# Side-chain replacements in a minibinder against RimM

The target is ribosome maturation factor RimM from a Campylobacterota bacterium.

Target sequence: MSSPHTNPSWFLVAQIGRTVGLQGDLKLHLHTDFPEQFKPGMKFETATHGQLAINRYDFAKGLIRFVGFESLESAKSLTNVWLYATPEQTKANCILKEGQYLWSDIIGCIIIENGIILGKVKAIDRLGDTDYLQIETSFKLTSKHKLSSHFLIPYIKRYIVSVDIAQKTITTKDAKDILEAS

Starting minibinder sequence: EAGLSDAELAADEDLFARIERAGEEAIRYGVPNAERVLGAARRSIRKWRRERDEGDRREREDRRRRFRRILEAYLDLLEDALEQARRRARQ

Computed backbone of the complex, before any changes:
Amino acid sequence: MSSPHTNPSWFLVAQIGRTVGLQGDLKLHLHTDFPEQFKPGMKFETATHGQLAINRYDFAKGLIRFVGFESLESAKSLTNVWLYATPEQTKANCILKEGQYLWSDIIGCIIIENGIILGKVKAIDRLGDTDYLQIETSFKLTSKHKLSSHFLIPYIKRYIVSVDIAQKTITTKDAKDILEAS
Amino acid sequence: EAGLSDAELAADEDLFARIERAGEEAIRYGVPNAERVLGAARRSIRKWRRERDEGDRREREDRRRRFRRILEAYLDLLEDALEQARRRARQ
């Protein structure tokens, strides 16, 4: 066994390739559909080098540079290293499959259906090609109506009417049925 | 009895069995988060069994319709994820 996966909850995002030039640039071989997460300052886990922080990433050229590895000699130590994102980092940087919103834009939004607050988005997860919202049910509904404290809304047009990032609200339809069946 | 009620009960149990099979297979293939979704579906099935006879006829029929819609959505999620996992395993 090679064990590049030291934590089963980490998501593989890339493998570092060979050095390019003298300033610490390295080829980056993507293993994620979300390269937008490789922003300066973002940290990724490795099995061999702890956390690596991004200095810069050039998507068009496929080149990346890491903080503290800005010379050919230092960057060479990173060749073939696998990069992983934690669940927290994935939440902050992934774009929902059915839309153009970051997971971080959606987490914390209030779910409203027919004028009723159903709850708040606590987290987002992915099952296959579908994202779903983990909802923390509003206290009023859990205490007054004995409804489940948590339920799941698939992020698909069947349930999602509109998203208002400025107001941090998501308008739904038929999602109360999910809560009542939970 | 007329058999329509028996047919509906059989269809419900068939749906539950399909959800269990799809979820268990997705877990066997290592699909991330399959266990959480199957767990949610199982809780919904248990709630349905506890509550299916409550209320008048209209309330029971409305409740059944809502539960089936939600459980079918769980099945769709699990089957789509399982199909993707099987496709990857064949490569």

All structures and effects on binding described here come from computed models of the complex, and none has been measured.

## Contacts with the target's strand and C-terminal helix

The first design makes the replacement N33D in a binder loop, where the asparagine rests against target D125 and hydrogen bonds to the backbone of target R126. In silico, N33D should lower affinity sharply, so the starting design remains our reference, the best so far. The model finds no reliable placement for the variant. Plausibly, aspartate both removes a hydrogen bond donor and repels D125.

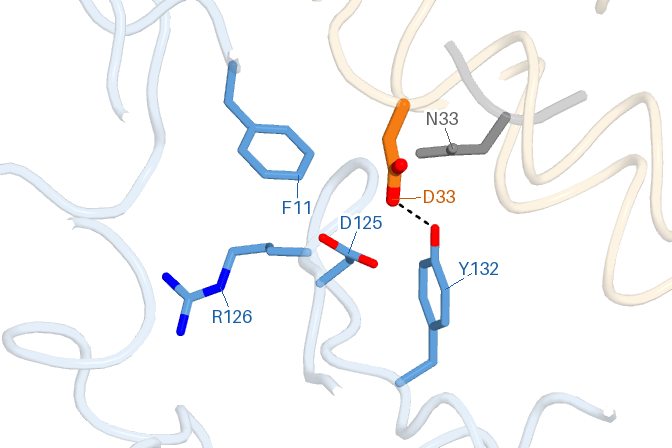
Binder N33D near target D125, R126 and Y132, with the old side chain gray, the new one orange and target residues blue. Each close-up shows one of several predicted models, with close polar atoms joined by dashes; the text counts only contacts that most of the models share.

Next is I70F in binder helix 3, whose isoleucine lies against D177, I178 and A181 of the target's C-terminal helix. With I70F engineered in, the target is predicted to find the binder a much looser partner. The binding arrangement is too uncertain to read contacts from, though the ring may simply be too bulky here.

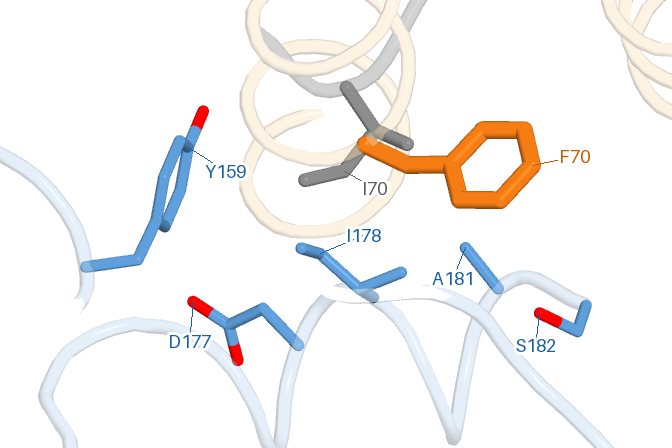
Binder I70F beside target D177, I178 and A181.

K47S shortens a lysine in binder helix 2 that hydrogen bonds to the backbone of target E180. Predicted binding worsens greatly, and again no dependable complex emerges. Serine can donate a hydrogen bond too, but probably cannot reach that far.

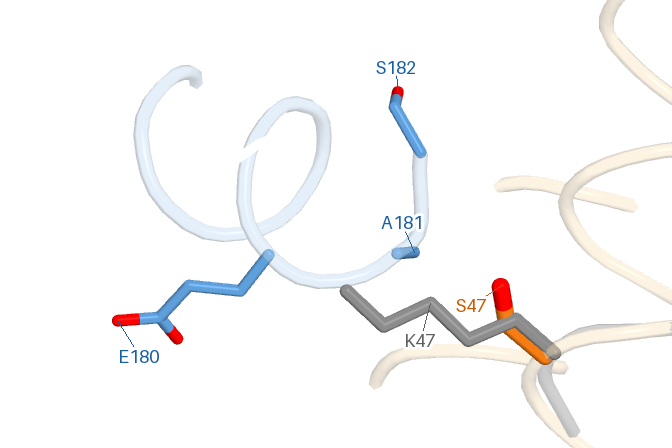
Binder K47S, laid onto the reference pose, with target E180, A181 and S182.

## Around target L127 and Y132

R36Q replaces an arginine in binder helix 2 that forms a salt bridge with target D125 and leans on target Q134. Set against the reference, this design is computed to outperform it by a wide margin. The glutamine hydrogen bonds to target Y132 and Q134 and packs against the tyrosine, while binder Q84 loses a hydrogen bond to target D129. A compact amide seems to suit this strand surface better than a long, flexible cation, and exposed salt bridges often contribute little because water competes for both partners. R36Q is carried forward in the new reference.

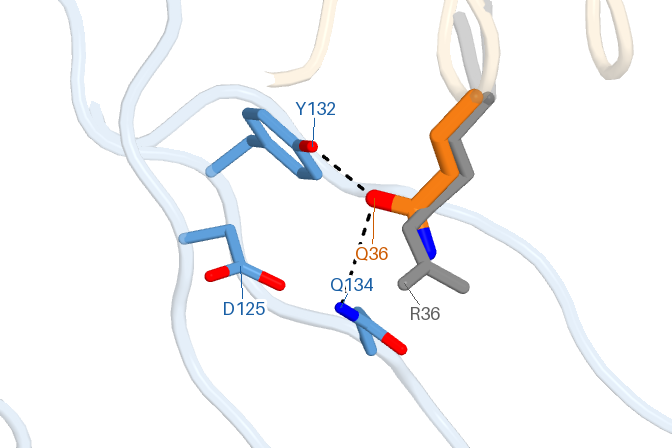
Binder R36Q with target D125, Y132 and Q134.

One residue along, V37I adds a carbon to a valine nestled against target L127 and Y132. In the model, V37I should lower affinity. Isoleucine touches the same residues, so the contacts do not explain the loss, and valine stays.

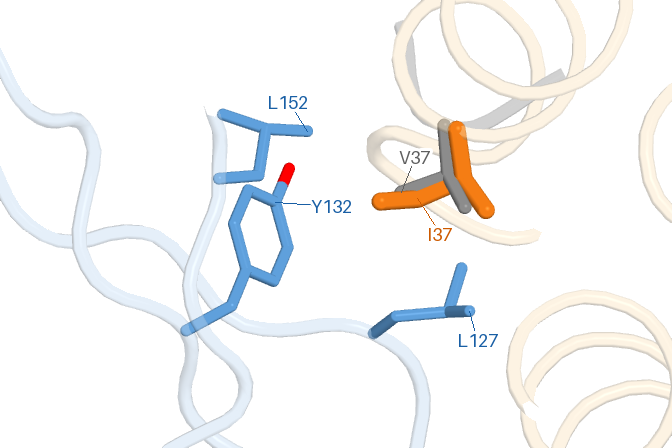
Binder V37I with target L127, Y132 and L152.

N33R returns to the loop asparagine, which in this reference touches target D125 and Y132 and still bonds to the R126 backbone. Built into the binder, it is expected to make a far looser partner. The arginine forms a salt bridge with D125 and a hydrogen bond to Y132, but the binder shifts. Binder V31 gains contact with target L127, and binder R65 and R69 make new contacts with target D177. Meanwhile binder Q36 lets go of Y132, and binder S44 loses its bond to the backbone of target A181. Accommodating the long side chain apparently costs more than the new contacts repay.

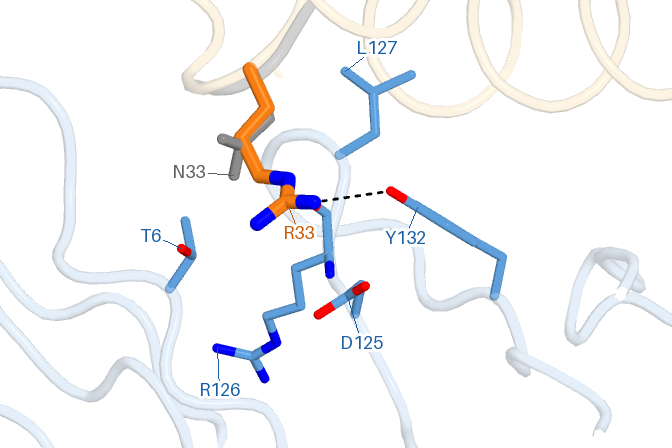
Binder N33R near target D125, R126 and Y132, with the old binder laid onto the new pose.

## The acidic patch and the binder loop

R66E reverses a charge in binder helix 3, where the arginine lies against target D177 and pairs with target E180. If we introduce R66E, the prediction is much looser binding. The salt bridge is gone and the glutamate sits near D177, so attraction has probably become repulsion.

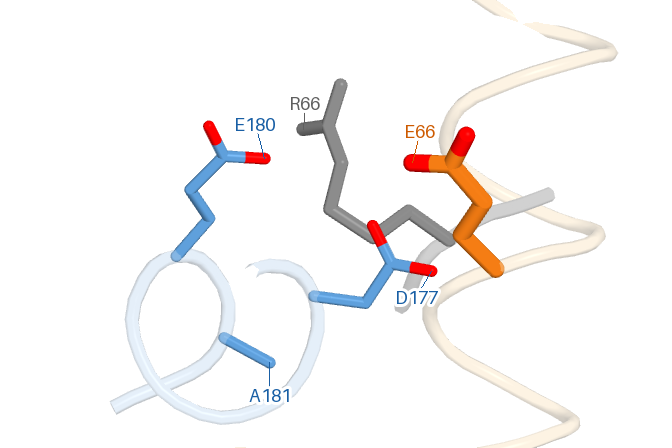
Binder R66E facing target D177, E180 and A181.

V31A trims a binder loop residue that only grazes target L127 and G128. Modelled binding worsens severely. Alanine still brushes L127, and binder Q84 regains its hydrogen bond to target D129. These small changes do not account for so large a loss; perhaps valine helps hold the loop in shape.

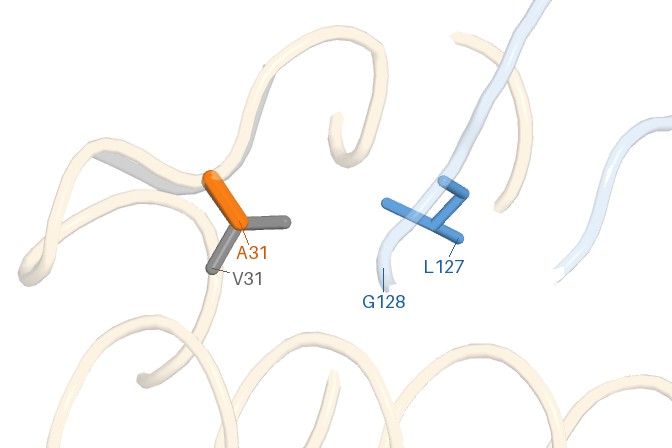
Binder V31A beside target L127 and G128.

N33S puts a smaller polar group in place of the asparagine that contacts target D125, R126 and Y132. In the predicted standing, it falls far below the reference. Serine keeps the R126 backbone bond and the contact with Y132, even adding a hydrogen bond to the tyrosine, but no longer rests on D125. Taken with aspartate and arginine, this suggests that the site prefers the particular reach and neutral amide of asparagine.

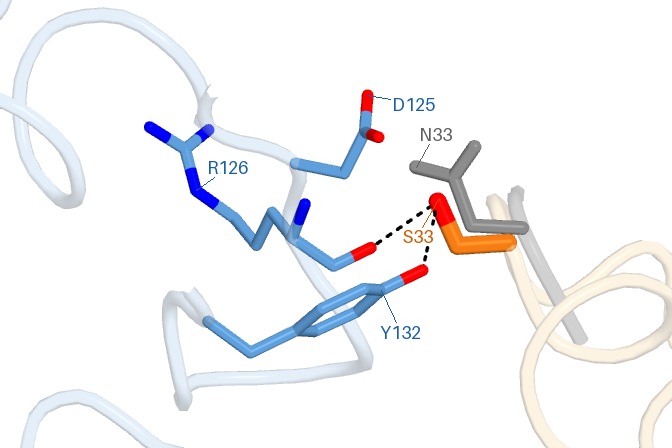
Binder N33S with target D125, R126 and Y132.

## Along binder helix 3

R69Y replaces an arginine in mixed surroundings: it forms salt bridges with target D174 and D177 but lies near the positive target R158. On introducing it, we see much weaker binding in the model. Tyrosine packs against R158 and D174 and hydrogen bonds to the latter. Relief from the like charge probably fails to make up for the lost salt bridges.

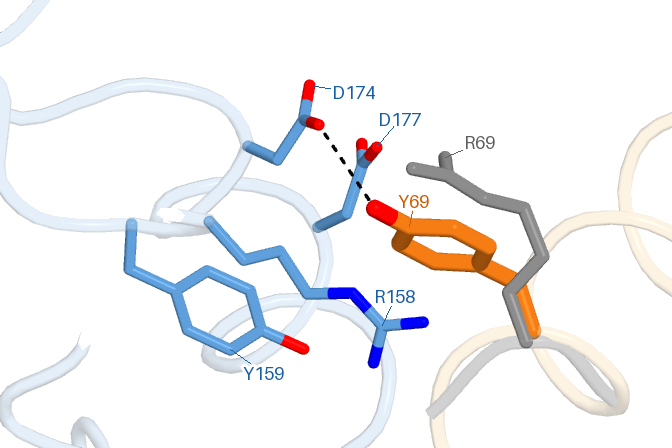
Binder R69Y among target R158, D174 and D177.

A81E puts an acid where binder alanine sits against target L127. By computation, affinity should drop steeply. The variant has no well-defined position on the target, but a larger, charged group would plausibly fit badly against a leucine, with target D129 also nearby.

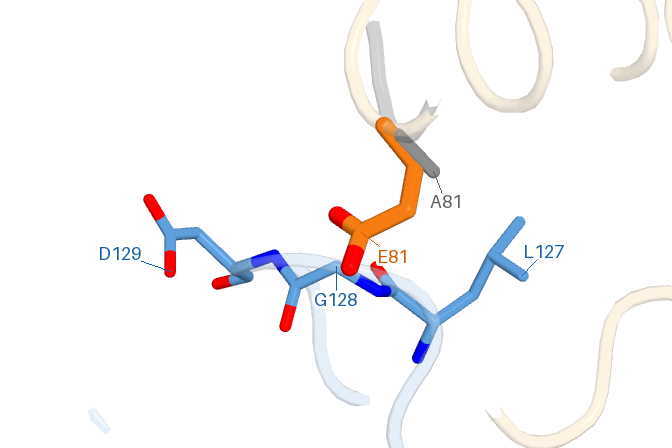
Binder A81E, laid onto the reference pose, near target L127, G128 and D129.

I70F now comes on the R36Q background, again replacing the isoleucine that touches target D177, I178 and A181. The target is expected to find this design a far looser partner. This time the contacts can be read: phenylalanine keeps I178 and A181 but loses D177. Elsewhere, binder P32 meets target P40 and G41, and binder Y74 meets target L152. The ring may force the binder to sit differently, and the extra contacts do not appear to compensate.

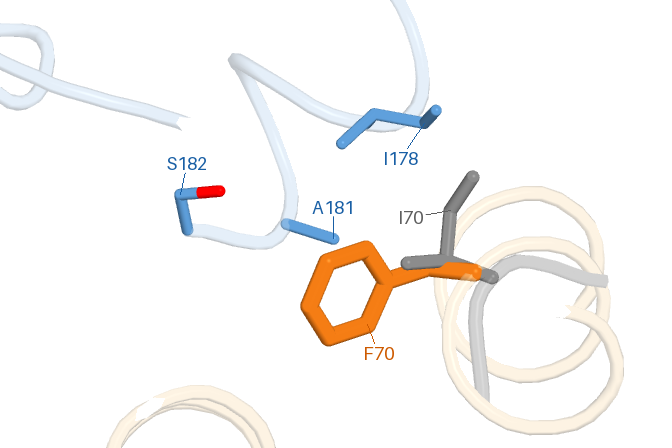
Binder I70F near target I178, A181 and S182, with the old binder laid onto the new pose.

R69F exchanges the arginine that bridges target D174 and D177 for a plain aromatic ring. Computed binding worsens markedly. Phenylalanine touches only target R158. Since both aromatics fare poorly, with or without a hydroxyl, the positive charge is the likely asset here.

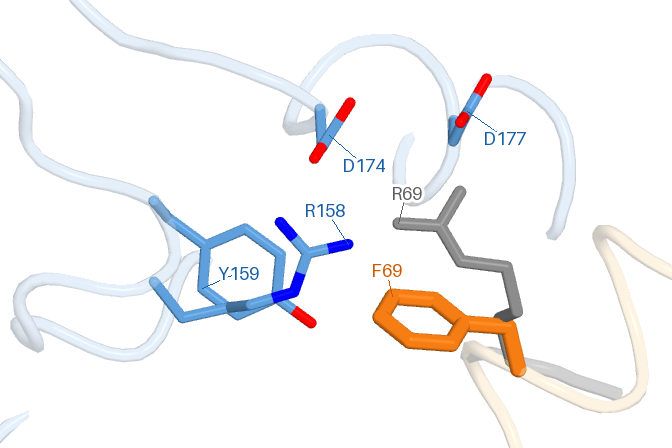
Binder R69F among target R158, D174 and D177.

I70V takes one carbon from the isoleucine lying against target D177, I178 and A181. Compared with the reference, it is predicted to come out ahead. Valine keeps the same partners, so the contacts alone do not explain the gain. Alongside the phenylalanine results, it suggests that a smaller side chain lets the helices settle together more comfortably. I70V joins R36Q in the reference.

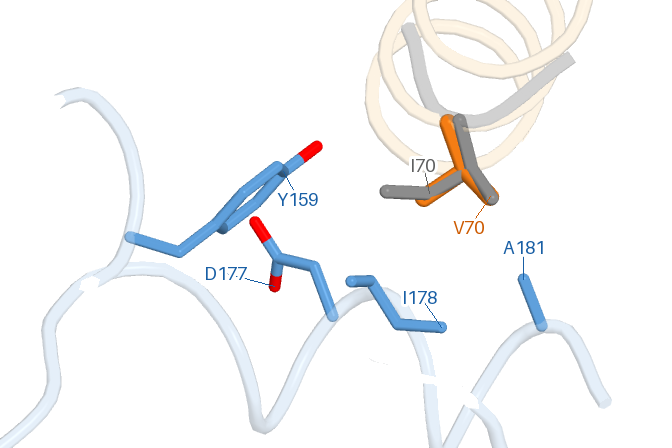
Binder I70V with target D177, I178 and A181.

A81I places a branched hydrophobic side chain where alanine meets target L127. If we make this replacement, we can expect far looser binding. As with glutamate, the model cannot place the binder with confidence. A charged and a nonpolar residue both do badly, which points to size as the shared problem.

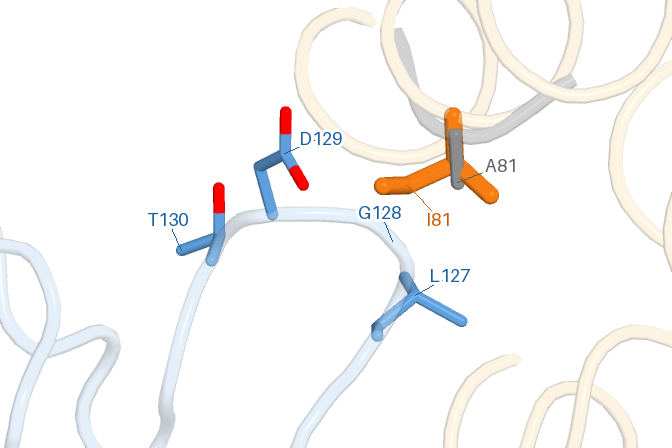
Binder A81I, laid onto the reference pose, near target L127, G128, D129 and T130.

R58E reverses the charge of a binder arginine that has no persistent contact with the target. In silico, it should leave affinity about the same. Glutamate finds no lasting partner either, presumably because the position lies outside the interface, and the replacement is not kept.

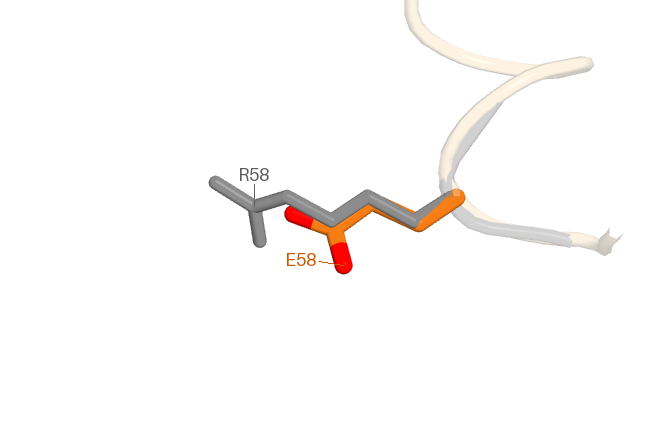
Binder R58E, with the old binder laid onto the new pose and no target residue close enough to draw.

## The whole interface

The best design carries R36Q and I70V. It is predicted to bind far better than the start, with a confidently modelled interface.

Final sequence: EAGLSDAELAADEDLFARIERAGEEAIRYGVPNAEQVLGAARRSIRKWRRERDEGDRREREDRRRRFRRVLEAYLDLLEDALEQARRRARQ

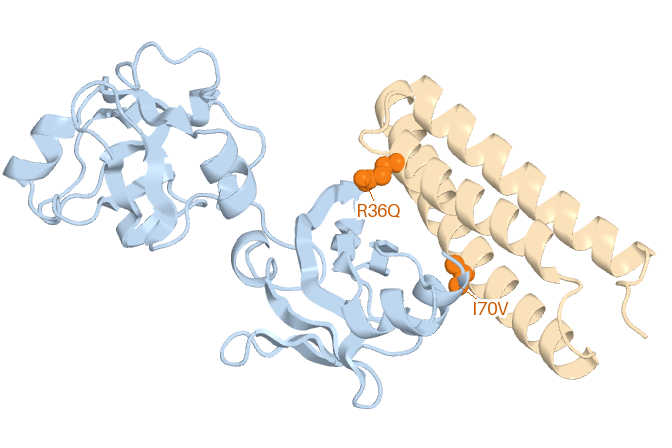
The final complex, with the target pale blue, the binder pale orange and the R36Q and I70V side chains as orange spheres.

On RimM's strand surface, the predictions favor neutral amides and compact nonpolar groups. Binder N33 bonds to the backbone of target R126, and binder Q36 bonds to and packs against target Y132. Binder V37 and A81 meet target L127, and valine is preferred over alanine at binder position 31.

Around the target's C-terminal helix, they favor a small hydrophobic residue flanked by long, positive ones. Binder V70 sits on target D177, I178 and A181, binder R66 and R69 pair with the acidic patch of target D174, D177 and E180, and binder K47 reaches the E180 backbone. Binder S44, F67, L77 and Q84 also make contacts, but their preferences are untested.

The models argue against extra bulk at binder positions 37, 70 and 81, against giving up the basic residues at 47, 66 and 69, and against trading N33 for a charged or shorter side chain. A salt bridge to target D125 does not appear worth pursuing with arginine: at both binder positions 33 and 36, the amide gives better predicted binding.